Scientist: The target is a bacterial short-chain dehydrogenase/reductase (SDR): MTLKDQTVLLTGAARGIGQATAVALAERGAHVIGVDLHADDMAETARRVEALGRRFLALEADVADREAVRRVVDEAVAAGGFSVLVNNAGVLPSGPFAKIDFSVWARTIDVDLTGLMALTHAALPHLLAQPRAHIVNIASIAGKFGASGLAAYCAAKHGVVGFSEALRFELRHTRVGVSCICPTMVTTRLIEGVRRSPLVPLARPEDVARAVVRAIEHDLPEVFVPRYMRLLVEVLPAVVPPLFRWLVHRDAAADGWLEARRPLPE

The starting binder is a nanobody: EVQLVESGGGVVQPGRSLRLSCAASGFEVSDSAMHWVRQAPGKGLEWIGNIWEDGDTNYNPSLKSLVTISRDDSTNTLYLQMNSLRAEDTAIYYCARVIFGKPSRLYWGKGTLVTVSS

Here is the predicted structure of the unmutated complex.
């Protein structure tokens, strides 16, 4: 679908992928309704979108809060509605599964999976009423394989991939498209202190943002960032499982996330 | 204090027209984008249309031929004209003011009920 003069509801809009995505959407002529935990954190994103002659509406919500989710959708509709939903809000705590309090893992599921599904559920009646609409879910290569120290995150992202596939099929006879974006490690604050694997390339937030725009404009079911990561995480495991397992076991940085032991954000 | 008070609702027969009003206080209706939304029983909110500060209007494509939004700056009042009403137009109708900022502010009234029925 064409993005010019469309309005996008975008979660996690304050920084990183979300900020870059808001700017890329505005460069395509879209208006943005940004959602983040603290509205003040979106000030820079708002300035960049507004500098491009597009509107930015800043709404404060925790996507894991069901009442906040309903309120955000109602407010977005009252402000003129939206035709695109980008589910980007997420957390990425890491560490030994058994040694970290289960509430950390439960929170990861609540934000990265259940909150995404709840917001999509609340928004879908509105999106179905639009002439054309699109849903973009920011997953991860962690939605295709397991990573040491990221058990709950990988579970959430596998759920996002499965949810995206199922919803796209369910909506195949409607004007609502569904895209799943699977980025690698992105150079943001989320990866600070993580020892880097040579097998997992870095991507910039701007690369993910371009993939989001492309997925919407071309109705792409699934986009890897970088694109060649499909070979490593999807094709190779399906065709040559022993080679894939051998490569993963030889990765000197395989425990980078485990070692970093990243806390939930405040 | 920003207040928005909708009026003009009631029971109306199918095929008829109705004009709703939204009286604004605490601000000038021309100072911000003003919107009309509605909520049918058991349904989510539906955006009807808006009028921008400069008077430019936009409408929900599914309603575009049936509705007209206007305002009277001298009485500080927003209007929604609805024509050829159908049973599915039965809803609570709200006006809303949107202020862009950090955080953005949305104000809406208590709504006015329109029932389309024989």
């Amino acid at each position: 679908m064409t993005l010019k003069d469309q309005t996008v509801l975008l979660t996690g809009a304050a920084r990183g992928i979300g900020q870059a995505t808001a700017v890329a959407l505005a460069e395509r002529g879209a208006h943005v309704i940004g959602v983040d935990l603290h509205a003040d954190d979106m000030a820079e994103t708002a300035r960049r979108v507004e500098a491009l002659g597009r509107r930015f509406l800043a709404l404060e919500a925790d996507v894991a809060d069901r009442e906040a989710v309903r309120r955000v959708v109602d407010e977005a509709v009252a402000a003129g509605g939206f035709s695109v939903l980008v589910n980007n809000a997420g957390v990425l705590p890491s560490g030994p599964f058994a040694k970290i309090d289960f509430s950390v893992w439960a929170r990861t599921i609540d934000v990265d999976l259940t909150g995404l599904m709840a917001l999509t559920h609340a928004a879908l009646p509105h999106l179905l009423a639009q002439p054309r609409a699109h849903i973009v879910n920011i997953a991860s290569i962690a939605g295709k394989f397991g990573a040491s120290g990221l058990a709950a995150y990988c579970a959430a992202k596998h759920g996002v991939v499965g949810f995206s596939e199922a919803l796209r099929f369910e909506l195949r006879h409607t004007r609502v498209g569904v895209s799943c974006i699977c980025p690698t490690m992105v150079t943001t604050r989320l990866i600070e202190g993580v020892r880097r694997s040579p097998l997992v390339p870095l991507a910039r937030p701007e690369d993910v943002a371009r993939a989001v725009v492309r997925a919407i404009e071309h109705d792409l079911p699934e986009v890897f960032v970088p694109r060649y990561m499909r070979l490593l995480v999807e094709v190779l495991p399906a065709v040559v499982p022993p080679l894939f397992r051998w490569l993963v076991h030889r990765d000197a940085a395989a425990d980078g996330w485990l070692e970093a032991r990243r806390p939930l954000p405040e | 204090e920003v207040q928005l008070v909708e009026s003009g609702g009631g029971v109306v027969q199918p095929g008829r027209s109705l004009r709703l009003s939204c009286a604004a206080s605490g601000f000038e209706v021309s100072d911000s984008a003003m919107h009309w939304v509605r909520q049918a029983p058991g349904k989510g909110l539906e955006w009807i249309g808006n009028i921008w500060e400069d008077g430019d209007t936009n409408y929900n494509p599914s309603l575009k031929s049936l509705v007209t939004i206007s305002r009277d700056d001298s009485t500080n009042t927003l209007y929604l004209q609805m024509n050829s009403l159908r049973a599915e137009d039965t809803a609570i109708y709200y006006c809303a003011r949107v202020i862009f900022g950090k955080p953005s502010r949305l104000y809406w009234g208590k709504g006015t009920l329109v029932t389309v029925s024989s």

Where do they meet?

Colleague: On the target's helices at Ala39 to Ala46 and Asp74 to Ala79, its strand from Phe56 to Leu59, and its loop residues Arg55 and Gly80. Numbering is sequential along each chain, with no antibody scheme. All structures and effects are computed rather than measured, with each outcome drawn from comparing predicted interfaces.

Scientist: Taking that binder as the incumbent, what does W52E in CDR2 do?

Colleague: The prediction stays about level. Trp52 rests against target Arg55, whereas Glu52 forms a salt bridge with it. Charge pairing seems a fair exchange for aromatic packing, and the incumbent stays.

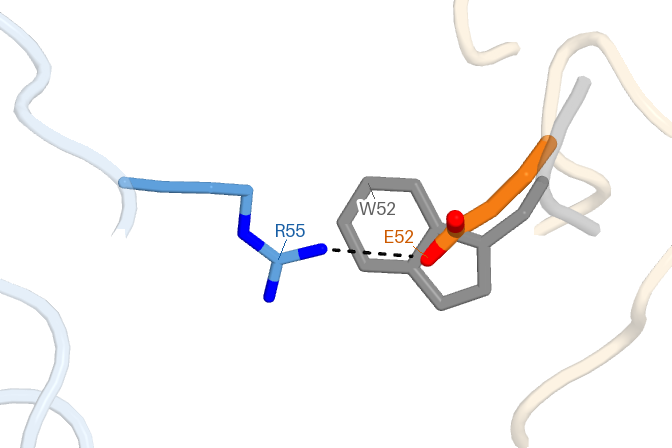
W52E beside target Arg55, with the old side chain gray, the new one orange and the target's residues blue. Throughout, dashed lines are the polar contacts of just the one model drawn; some don't hold up in repeat predictions, and the text doesn't count them.

Scientist: What about H35L/K102I?

Colleague: That design comes out far behind in the prediction. His35 in CDR1 normally touches target Ala79, and Lys102 in CDR3 touches target Ala43. With both replaced, the binder has no reliable placement, and neither edit can be blamed alone.

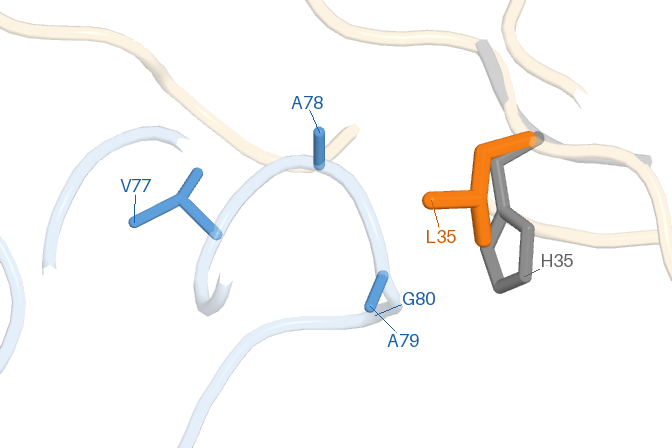
H35L overlaid on the incumbent's pose, with target Val77 to Gly80.

Scientist: And A33S, in CDR1?

Colleague: The modelled interaction gets much weaker. Ala33 has no steady contact with the target, yet adding a hydroxyl leaves the pose uncertain. The contacts don't explain this.

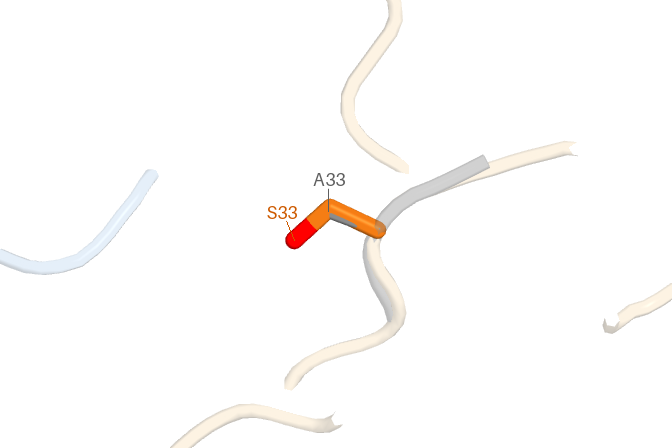
A33S overlaid on the incumbent's pose.

Scientist: How does N58D fare?

Colleague: It roughly ties with the incumbent and isn't kept. Neither asparagine nor aspartate at this CDR2 position steadily touches the target, so the added charge probably has little to act on.

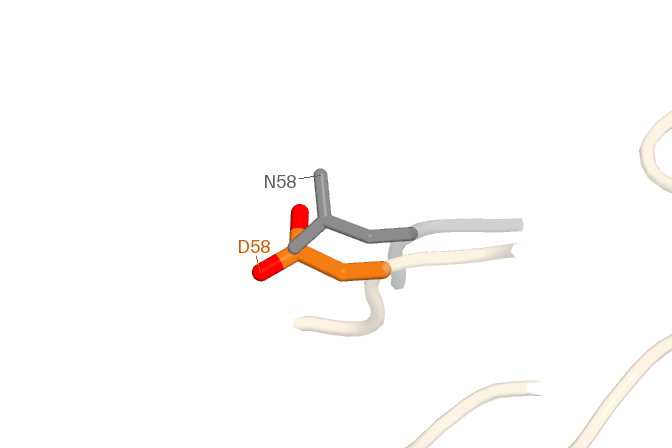
N58D on the binder.

Scientist: What happens with H35Y?

Colleague: The prediction puts it well behind. His35 lies against target Ala79, but tyrosine yields no dependable pose. Its larger ring may not fit so near the helix.

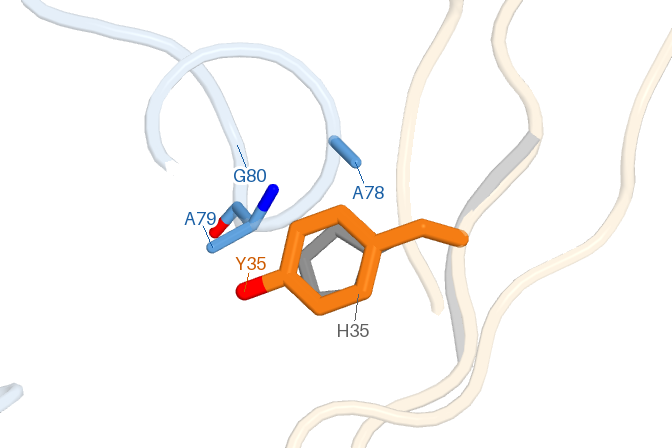
H35Y overlaid on the incumbent's pose, with target Ala78, Ala79 and Gly80.

Scientist: And V98W, in CDR3?

Colleague: It greatly weakens the modelled interaction. Val98 also meets target Ala79, and with tryptophan the binder can't be placed with confidence. A compact side chain plausibly allows a close approach that an indole ring obstructs.

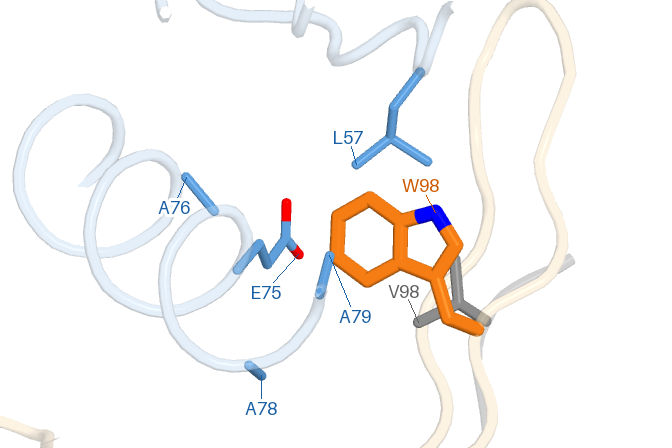
V98W overlaid on the incumbent's pose, near target Leu57, Glu75 and Ala79.

Scientist: What does L106I do?

Colleague: It comes out far ahead in the prediction and becomes the incumbent. Both side chains at this CDR3 position pack against target Glu75. Isoleucine branches nearer the backbone, which might steady the loop or improve the fit, but the unchanged contact doesn't account for so large a gain.

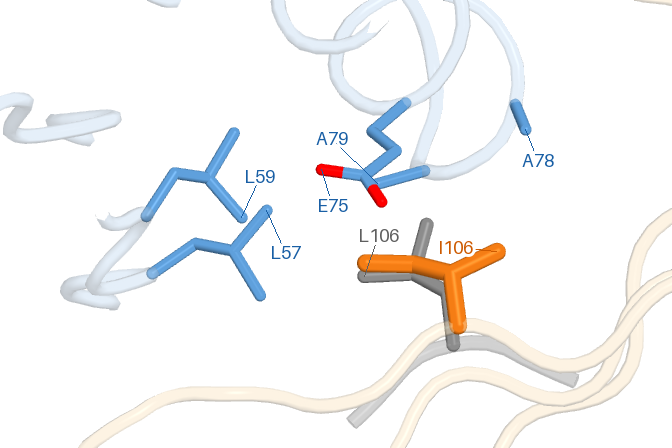
L106I with target Leu57, Leu59, Glu75, Ala78 and Ala79.

Scientist: With Ile106 in place, how about S104I?

Colleague: The modelled interaction becomes far weaker. Ser104 in CDR3 sits against target Leu57 and hydrogen-bonds to the backbone of target Ala58 through both its own backbone and its hydroxyl. Isoleucine gives no trustworthy pose, perhaps because it lacks the hydroxyl and crowds the paired backbones.

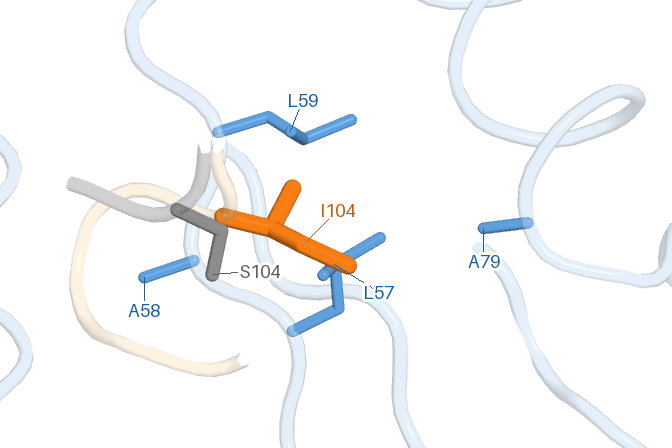
S104I overlaid on the incumbent's pose, near target Leu57, Ala58 and Leu59.

Scientist: And F100L/G101F, in the same loop?

Colleague: This design falls far behind in the prediction. Phe100 lies across target Arg55, Phe56 and Leu57, while Gly101 just grazes target Ala58. The edited binder's placement is uncertain. Losing one ring, replacing a flexible glycine with another, or both could be responsible.

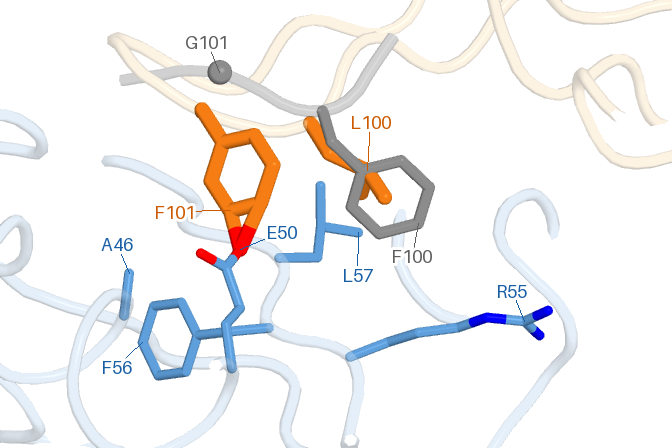
F100L/G101F with target Ala46, Glu50 and Arg55 to Leu57.

Scientist: What about G101K alone?

Colleague: The modelled interaction is much weaker. Lys101 finds no steady partner in place of glycine's faint touch on target Ala58, and neighbouring Phe100 loses contact with target Phe56. Glycine may permit the loop shape that seats that ring.

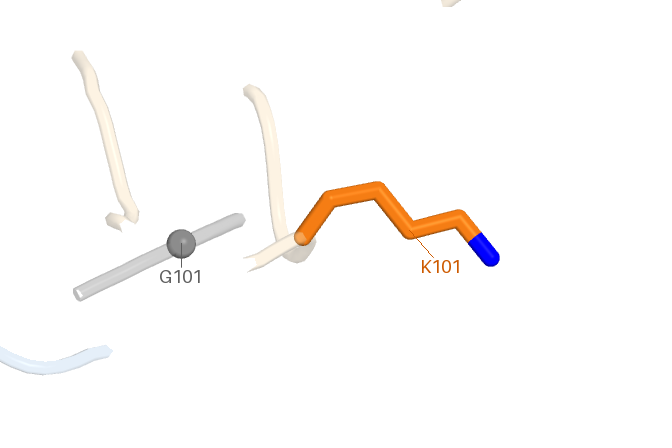
G101K on the binder.

Scientist: How does P103F compare?

Colleague: The prediction hardly moves, so the incumbent stays. Pro103 in CDR3 touches target Ala39, whereas phenylalanine has no steady contact. Binder Gly101 gains a backbone hydrogen bond with target Phe56 as binder Ser104 loses its backbone pairing with target Ala58, so the changes may offset one another.

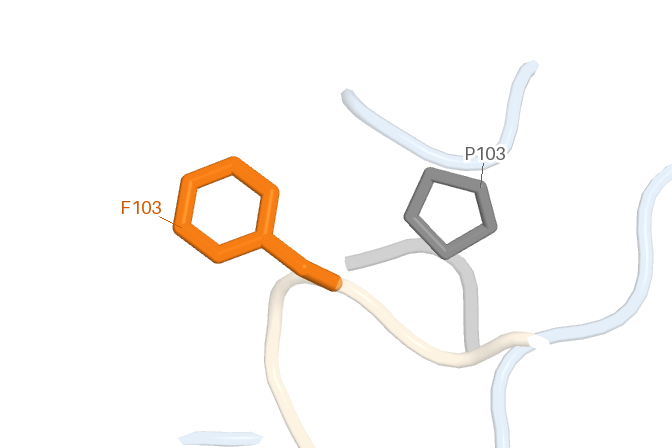
P103F, with the old binder overlaid on the new pose.

Scientist: And E28T/T57I?

Colleague: The modelled interaction gets stronger, and both edits join the incumbent. One removes a negative charge from CDR1, and the other makes CDR2 more hydrophobic. Neither position steadily touches the target before or after, so the contacts offer no explanation and the credit can't be divided.

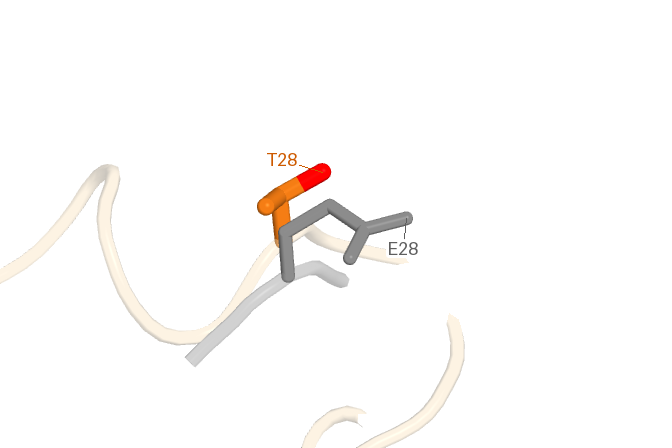
E28T on the binder.

Scientist: What does H35Y do in this incumbent?

Colleague: Again it lands far behind in the prediction. Here His35 hydrogen-bonds to the backbone of target Ala78 as well as touching Ala79. Tyrosine leaves the pose unresolved, and its polar group probably reaches too far to reproduce that bond.

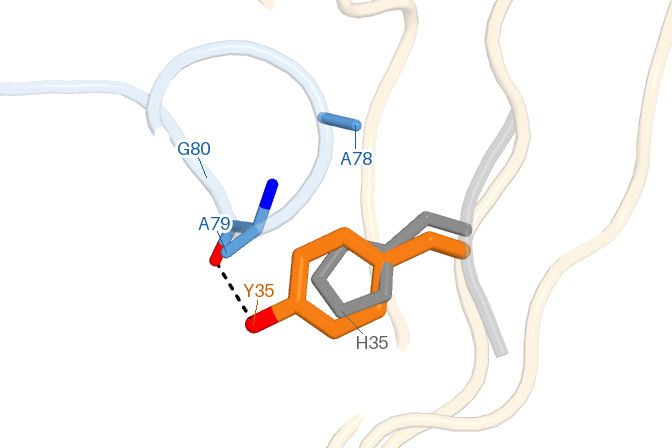
H35Y with target Ala78, Ala79 and Gly80.

Scientist: And a smaller residue there, H35T?

Colleague: That also makes the modelled interaction far weaker, with no reliable pose. Threonine may be too short to reach target Ala78 and Ala79. Since larger and smaller replacements both lose, histidine's particular shape and hydrogen bonding seem to matter.

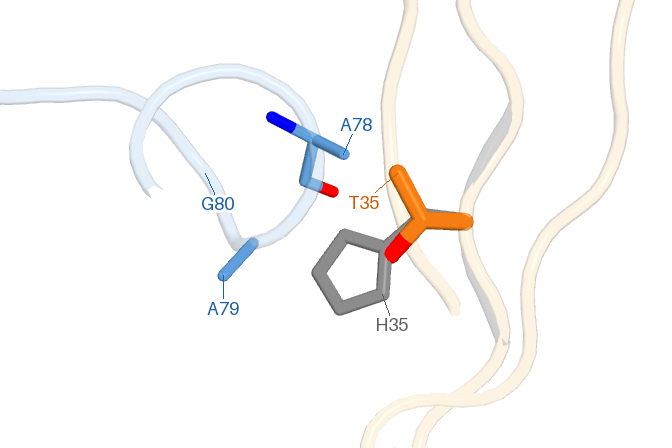
H35T overlaid on the incumbent's pose, with target Ala78 to Gly80.

Scientist: What happens with F100I?

Colleague: It comes out behind in the prediction. Where phenylalanine covers target Arg55, Phe56 and Leu57, isoleucine only brushes target Glu50, Phe56 and Leu57. Binder Ser104 also loses its packing against target Ala58. A broad, flat ring appears to suit this strand better than a branched chain.

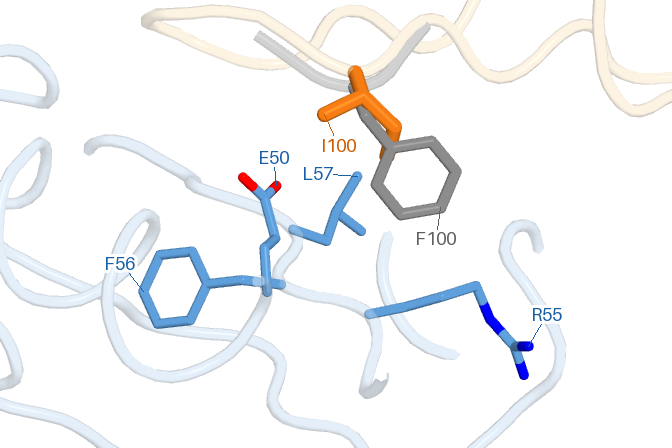
F100I with target Glu50, Arg55, Phe56 and Leu57.

Scientist: How about S104M?

Colleague: The modelled interaction weakens sharply. Ser104 nestles against target Leu57 and Ala58, hydrogen-bonding to the latter's backbone, while methionine gives no convincing placement. Like isoleucine, it is bulkier and has no hydroxyl, which suggests this spot needs something small and polar.

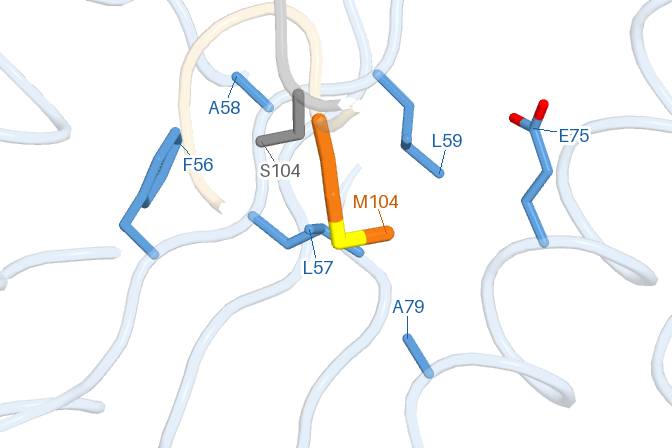
S104M overlaid on the incumbent's pose, near target Phe56 to Leu59.

Scientist: And K102V?

Colleague: It comes out ahead in the prediction and is kept. Lys102 touches only target Ala43, whereas Val102 fits against target Asp40, Ala43 and Ala58. A compact hydrophobic group seems to settle between helix and strand better than a long, charged one.

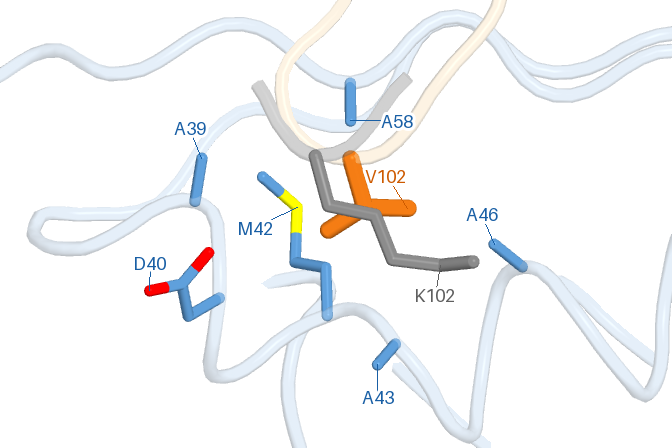
K102V with target Ala39, Asp40, Met42, Ala43, Ala46 and Ala58.

Scientist: Which design is best overall?

Colleague: The one carrying E28T/T57I/K102V/L106I, which is far ahead of the start in the prediction and has a confidently modelled interface: EVQLVESGGGVVQPGRSLRLSCAASGFTVSDSAMHWVRQAPGKGLEWIGNIWEDGDINYNPSLKSLVTISRDDSTNTLYLQMNSLRAEDTAIYYCARVIFGVPSRIYWGKGTLVTVSS

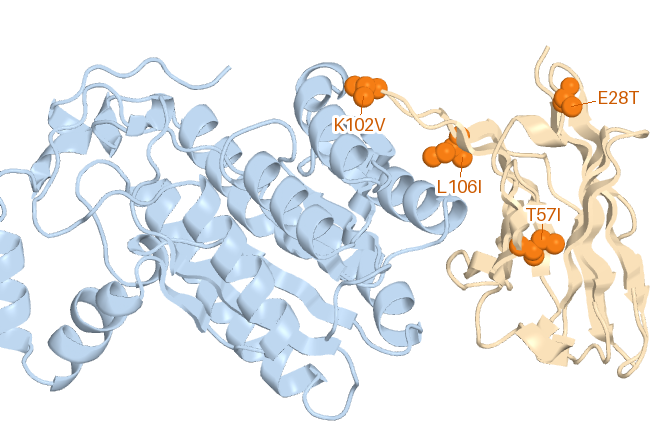
The final complex, target pale blue and binder pale orange, with side chains that differ from the start as orange spheres.

Scientist: So what does this target want from a binder?

Colleague: The predictions favor a CDR3 fitted closely to the target's strand, with an aromatic ring at binder position 100, glycine at 101 and a small serine at 104 bonding to the backbone of target Ala58. They prefer valine at 102 beside target Ala43 and isoleucine at 106 against target Glu75. At target Ala79, they favor the binder's His35 and compact Val98.

The binder's framework residues Val37, Leu45, Trp47 and Trp108 add packing along target Asp74 to Gly80, though no edit tests them. Binder position 52 can meet target Arg55 with either a ring or a negative charge, and the binder's Thr28 and Ile57 are favored as a pair, for unclear reasons.

The predictions argue against bulk at binder positions 98 and 104, and against replacing His35, Phe100 or Gly101. They also disfavor serine in place of the binder's Ala33, so even a residue with no steady target contact may not be free to change.